User: The target is an archaeal MobA-like NTP transferase domain-containing protein, possibly just one domain of it, and the binder is a 65-residue minibinder.

Target: MSFIGLLLAGGKSLRMGQDKSLMFGGVARKKELLFRIGACRVIVLCGEAARINMFEGEVWPDPEHCNGIHEVVEWAIGELDDDVLLVPCDAFLLEEKACSAFVELAKNGGVPVDGDGRRQPLFSYIPRTFDVPKTASSMREIVKLLPTINTQKYGLIFTNFNRSEQLKEYRDELSRL

Starting binder: MSRRLVREAEAVAERIYEKYGRRFSYSPAPGGFRLRLPPSSSSSDDAEIEAEAQRALDEAYRRRR

Backbone model:
Amino acid sequence: MSFIGLLLAGGKSLRMGQDKSLMFGGVARKKELLFRIGACRVIVLCGEAARINMFEGEVWPDPEHCNGIHEVVEWAIGELDDDVLLVPCDAFLLEEKACSAFVELAKNGGVPVDGDGRRQPLFSYIPRTFDVPKTASSMREIVKLLPTINTQKYGLIFTNFNRSEQLKEYRDELSRL
Amino acid sequence: MSRRLVREAEAVAERIYEKYGRRFSYSPAPGGFRLRLPPSSSSSDDAEIEAEAQRALDEAYRRRR
Repeated sequence: MSFIGLLLAGGKSLRMGQDKSLMFGGVARKKELLFRIGACRVIVLCGEAARINMFEGEVWPDPEHCNGIHEVVEWAIGELDDDVLLVPCDAFLLEEKACSAFVELAKNGGVPVDGDGRRQPLFSYIPRTFDVPKTASSMREIVKLLPTINTQKYGLIFTNFNRSEQLKEYRDELSRL
Repeated sequence: MSRRLVREAEAVAERIYEKYGRRFSYSPAPGGFRLRLPPSSSSSDDAEIEAEAQRALDEAYRRRR
């Protein structure tokens, strides 16, 4: 069974001084990775409609009624009839082997963990048969009933970089990109 | 969203890439998809290329009824 990659690129990065969707090879690198691991389609969820022209390929703006990433994800899944894999655009250290291994383990649904063992909802594999809760108020709530997949050995792979302090802390790892 | 509608948009975008070396964004719109060129520094032909691509896609959608 194939899946659709949902690439989460709607957040503004005012604290980082630049648009995270363009950093470290940007959205394009992650789209290539998603196609290589078996995505049949990759959709960039770009946030505001003004951002549509920043990206190539299939790009969906946020609906006007959505307030927050969890509502956008719920809406996007409702428009599709496939399994989805979520990937945030600030997953700067994402790599093919770890992602492929995760998808194999998570074919019936799963949420990976980071190097500290914390669940990472923005990297979830959500099967098309999963009943997305309509009243969820966060990504954590949307994926609450999905099983945890122990990816702790992959360290920083399932990590999104949403603070500038993380860029300094992991400077050596990021410089190799 | 119908898988056939997105496949038609992909096919048109690929043909235009082969012809002009330009890649499109495509996003949902009433009846299917709208094709747009991302901004570039060489802009004089963009409107014509965009219109050609959209006409081809609209024609493909009409053939399906």

What is the site like?

Reply: It centers on a target strand, E58, V59 and W60, and the loop before it, including N53, F55, E56 and G57. Helical I52, strand residue R41 and the acidic loop pair D81 and D82 complete it. The structures here are modeled, so every effect on binding is a prediction rather than a measurement.

User: Would the binder substitution Y26L outcompete the starting design?

Reply: No, it is predicted to lose. Y26, in the binder's first strand, makes backbone hydrogen bonds with target G57 and V59 and rests against G57 and E58. With leucine, no reliable binding pose emerges. Leucine offers the same backbone groups, so the tyrosine side chain probably helps hold the pairing.

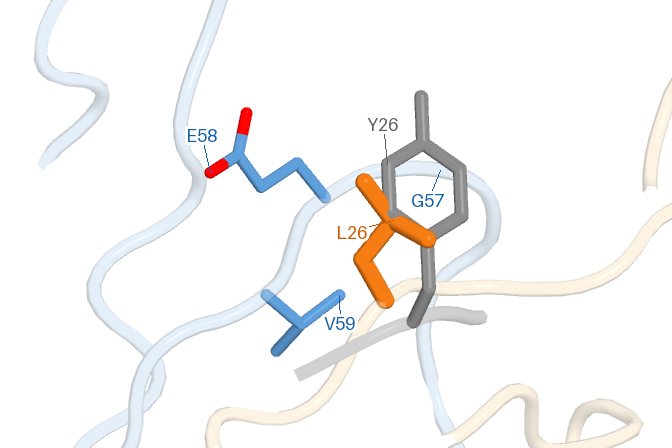
Y26L laid onto the earlier pose near G57, E58 and V59, with the old side chain gray, the new one orange and target residues blue. Dashes in these pictures mark polar contacts in a single prediction; a bond that most other predictions lack is treated as absent in the text.

User: Does Y26R with P28N favor or disfavor binding?

Reply: The pair is predicted to disfavor it. It replaces both the tyrosine ring and the first-strand proline lying against target W60, and the placement becomes uncertain. Flexible polar residues may replace those ring surfaces poorly, though either change could be responsible.

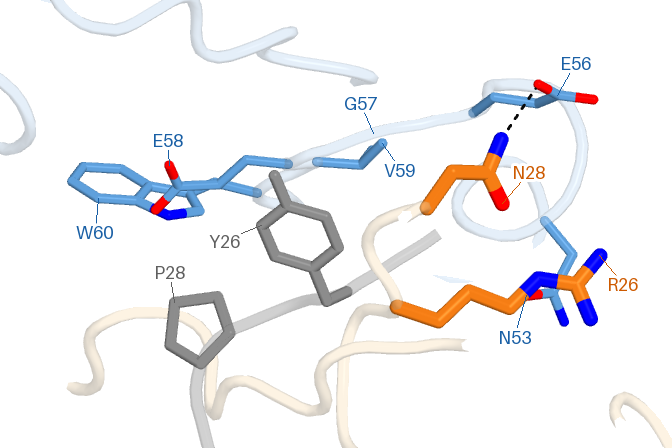
Y26R and P28N with target G57, E58, V59 and W60.

User: How do you rate Y17K with S41G?

Reply: Beneficial, by prediction, so this becomes the working design. Y17, in the binder's first helix, has no lasting target contact, whereas K17 forms a salt bridge with target E56. Binder loop position 41 has no stable contact as serine or glycine. The new charge pair is the likelier explanation, but it is not tested alone.

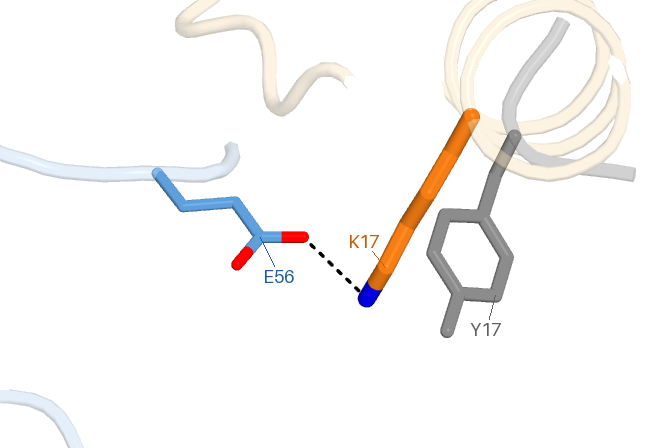
Y17K with target E56.

User: Following V6Q and Y26L, how does the binder compare with the working design?

Reply: It is predicted to bind far worse. V6, in the first helix, nestles against target R41 and E58, and the variant has no dependable pose. Y26L is already unfavorable alone, so glutamine's share is unclear.

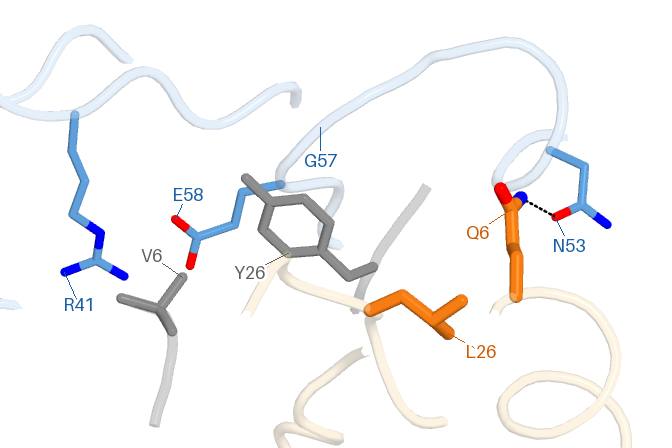
V6Q and Y26L with target R41, G57 and E58.

User: Is it correct that V6R with R36K outperforms the working design?

Reply: No, it is expected to underperform. R6 still touches target R41 and E58, but brings positive charge close to R41, which may be repulsive. In the second strand, R36 contacts target I52 and N53, while K36 keeps only I52. Binder S25 gains a hydrogen bond to the I52 backbone, apparently too little to compensate.

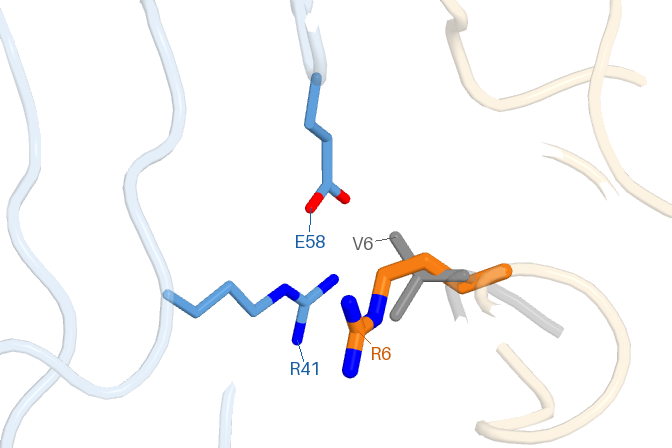
V6R with target R41 and E58.

User: Would R34P outcompete the working design?

Reply: No, it is predicted to lose badly. R34 has no persistent target contact, yet proline leaves the binder without a convincing pose. Proline lacks an amide hydrogen and restricts the backbone, so it may disrupt the second strand, where it sits.

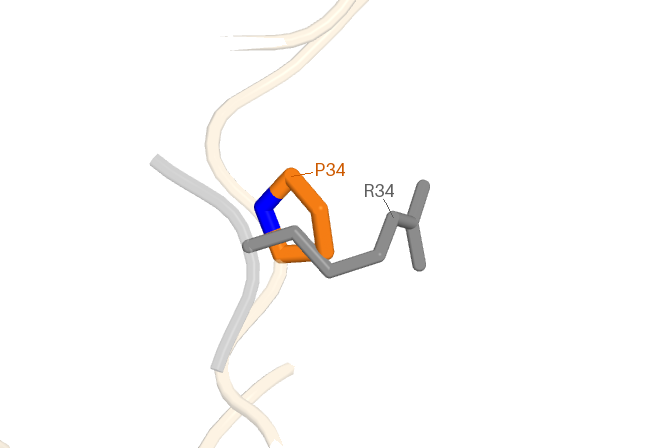
R34P, with no target residue close enough to draw.

User: Do S2K and L37Y favor binding?

Reply: The predicted effect is about neutral, and they are not kept. Binder loop position 2 makes no regular contact either way, and second-strand position 37 only grazes target N53 as leucine or tyrosine. Binder R23 loses a salt bridge with target E56, without evident net cost.

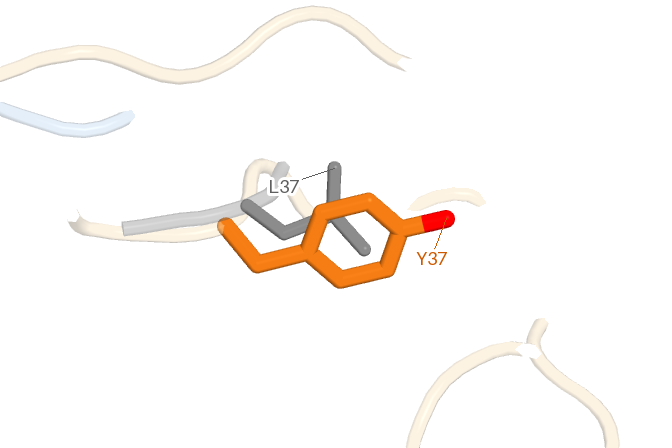
L37Y, with no target residue close enough to draw.

User: How do you rate V6L?

Reply: Very harmful, the predictions suggest. Valine fits against target R41 and E58, but with leucine no trustworthy pose remains. The spot may suit valine's compact, branched shape. Size alone cannot explain it, since the variant with the longer arginine stays docked.

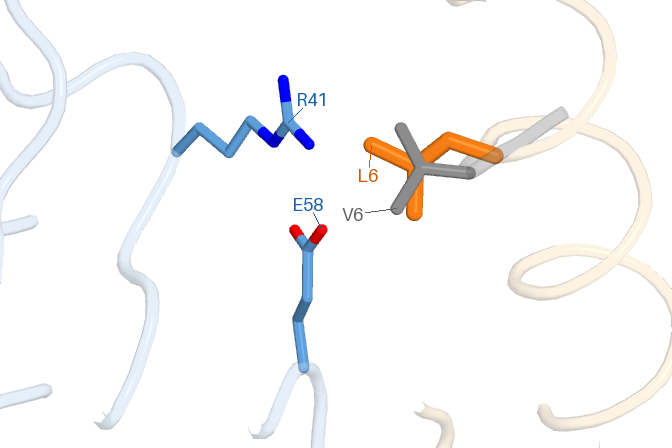
V6L with target R41 and E58.

User: Following R3M and K17E, how does the binder compare?

Reply: Its predicted binding is far weaker. Both first-helix positions supply salt bridges, R3 to target D82 and K17 to target E56, and the variant cannot be placed reliably. Methionine removes one positive charge and glutamate reverses the other, so both plausibly suit this acidic surface poorly.

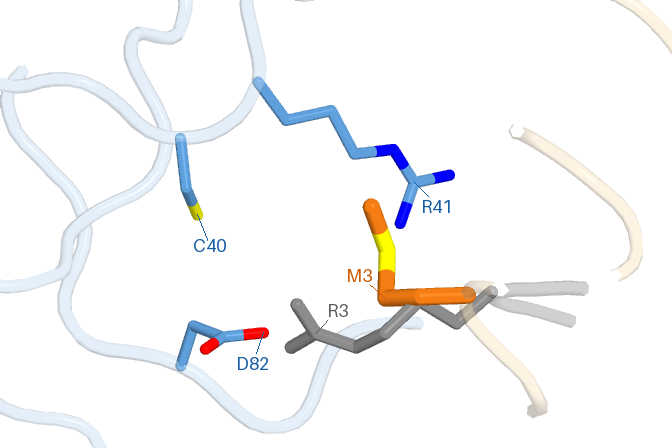
R3M laid onto the earlier pose near target C40, R41 and D82.

User: Is it correct that R3K with V6L outperforms the working design?

Reply: No, it is predicted to fall far short, again without a clear pose. Lysine preserves the charge that R3 offers target D82, but V6L alone does similar damage beside target R41 and E58. This round says little about lysine.

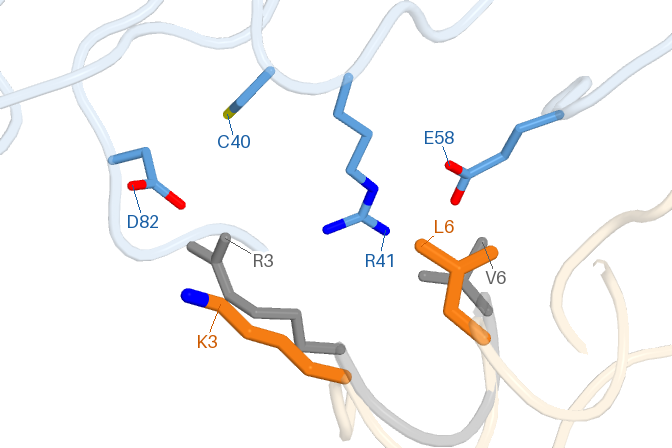
R3K and V6L with target R41, E58 and D82.

User: Would K17Y with Y26L outcompete the working design?

Reply: No, a heavy loss is predicted, with no settled pose. The pair removes the charge facing target E56 and the ring over target G57 and E58. The starting design docks with Y17, so Y26L probably explains the uncertain pose.

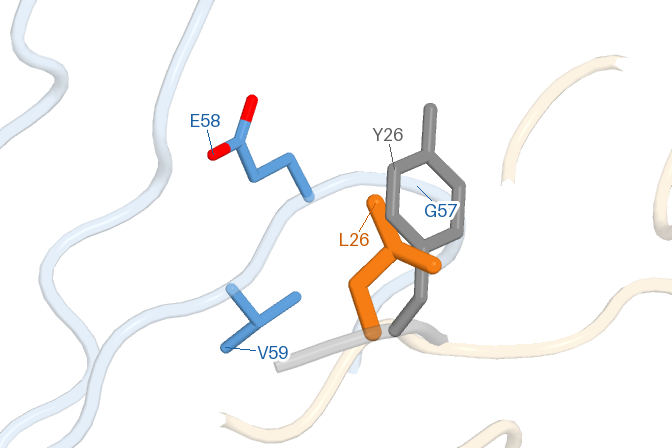
Y26L laid onto the earlier pose near target G57, E58 and V59.

User: Does K17Y with F33L favor or disfavor binding?

Reply: It strongly disfavors predicted binding. Besides giving up K17's salt bridge to target E56, it replaces the second-strand phenylalanine lying against target E58, and docking becomes unreliable. Since Y17 is compatible with docking, F33's ring may be important support, though F33L is not isolated.

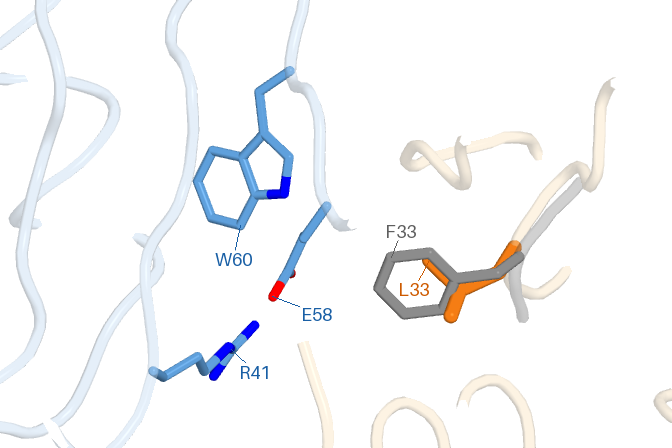
F33L with target R41, E58 and W60.

User: How do you rate R36M?

Reply: Beneficial in the predictions, and it joins the working design. Arginine touches target I52 and N53, while methionine here contacts only I52. Binder S25 gains hydrogen bonds to the backbone of target I52 and F55, and binder S27 now meets I52. An uncharged, hydrophobic side chain plausibly suits the isoleucine and lets the neighboring strand settle in.

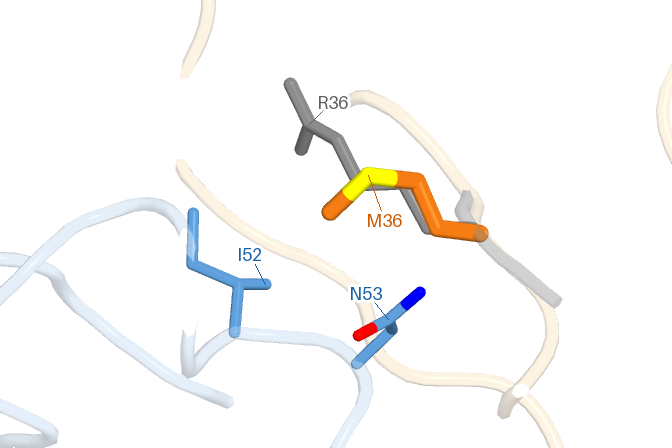
R36M with target I52 and N53.

User: Following R23P and S40V, how does the binder compare?

Reply: It is predicted to bind better, and both carry forward. In a binder loop, P23 keeps arginine's contact with target E56 but not its salt bridge. Binder loop position 40 has no consistent contact before or after, and S25 loses its hydrogen bonds to target I52 and F55. These contacts do not explain the gain.

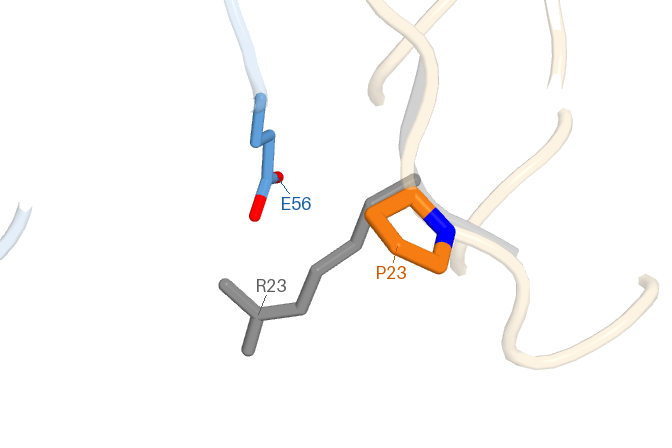
R23P with target E56.

User: Is it correct that F24N with S44P outperforms the working design?

Reply: Yes, it is expected to, and both are kept. First-strand position 24 retains its backbone hydrogen bond to target G57, which evidently needs no aromatic ring, and binder loop position 44 has no stable contact either way. Binder S25 regains its bond to target I52 and M36 picks up contact with I52 again, while V6 loses touch with target E58. The benefit may be indirect, and neither substitution can take the credit alone.

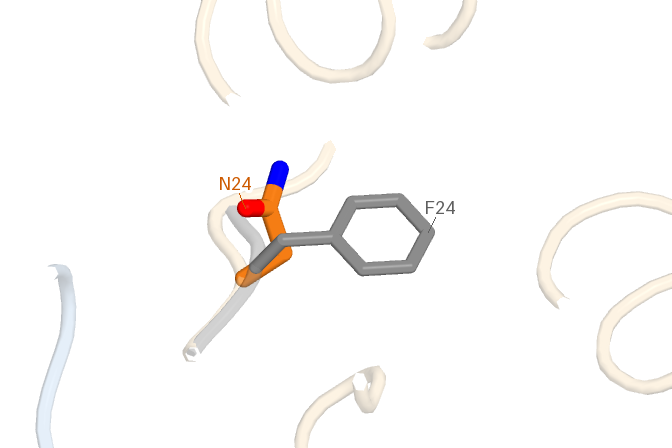
F24N, with no target residue close enough to draw.

User: Would K17L with F33Y outcompete the working design?

Reply: No, it is predicted to do much worse, with no credible pose. Leucine cannot reproduce K17's salt bridge to target E56, and tyrosine adds a hydroxyl to the ring resting on target E58. Lost attraction, crowding or both could be at work.

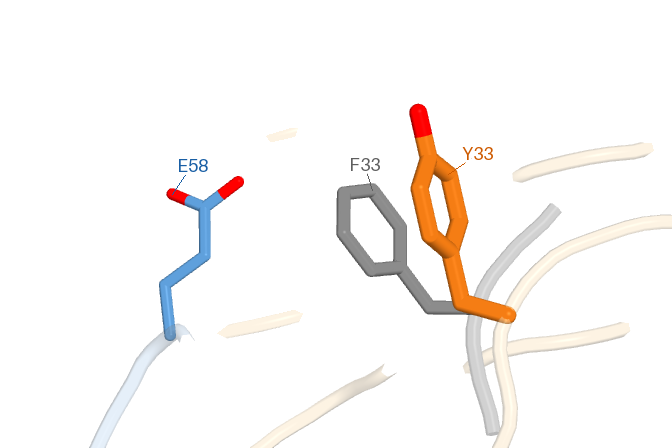
F33Y laid onto the earlier pose near target E58.

User: Do P23R and P38I favor binding?

Reply: They favor it in the predictions and enter the working design. The restored R23 leans on target E56 as proline does, without a salt bridge. In the loop after the second strand, P38 only brushes target N53, whereas I38 lies against target F55 and E56. That added nonpolar contact is a plausible source of the gain, though the two changes are not separated.

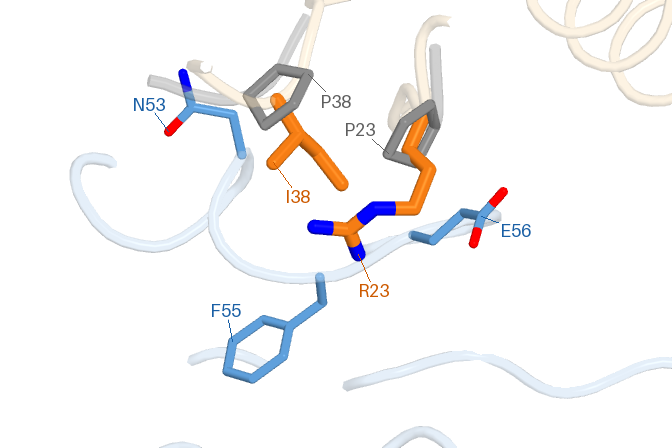
P23R and P38I with target N53, F55 and E56.

User: How do you rate R3W with I38V?

Reply: Harmful, by prediction, so neither is kept. W3 contacts target C40 and R41 but gives up the salt bridge to D82. The shorter V38 only skims target N53, F55 and E56. Either loss could account for the decline.

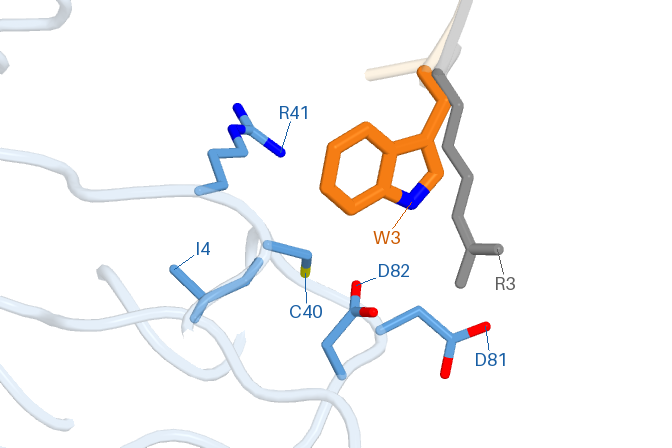
R3W with target C40, R41, D81 and D82.

User: Which design is best overall?

Reply: The one reached with P23R and P38I, which has a confidently modeled interface and is predicted to bind far better than the start. It carries Y17K, F24N, R36M, P38I, S40V, S41G and S44P, with position 23 back to arginine.

Final binder: MSRRLVREAEAVAERIKEKYGRRNSYSPAPGGFRLMLIPVGSSPDDAEIEAEAQRALDEAYRRRR

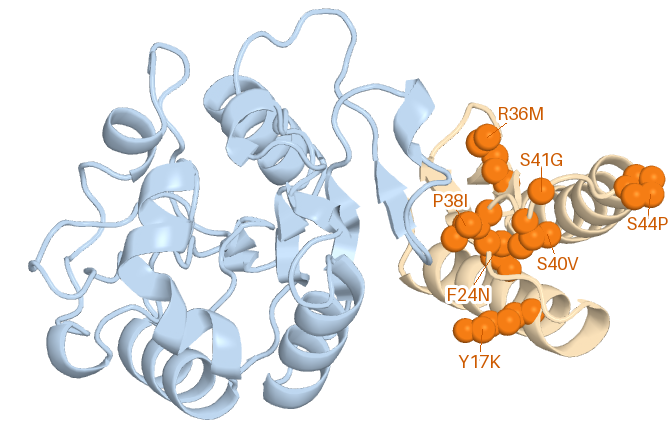
The final complex, target pale blue and binder pale orange, with side chains that differ from the start as orange spheres.

User: What does this target want from a binder?

Reply: The predictions favor a binder strand paired with target G57 and V59 through positions 24, 26 and 27, with tyrosine at 26 and S25 bonding to the backbone of target I52. They favor compact V6 against target R41 and positive R3 and K17 facing target D82 and E56. Hydrophobic M36 and I38 suit the target stretch from I52 to E56. P28 against target W60 and F33 also look worth keeping, although the evidence at 3, 17, 28, 33 and 38 comes only from paired substitutions.

The predictions argue against leucine at binder position 6 or 26 and proline at 34. More tentatively, they discourage positive charge beside target R41, removing the charges at 3 and 17, and shortening the side chain at 38.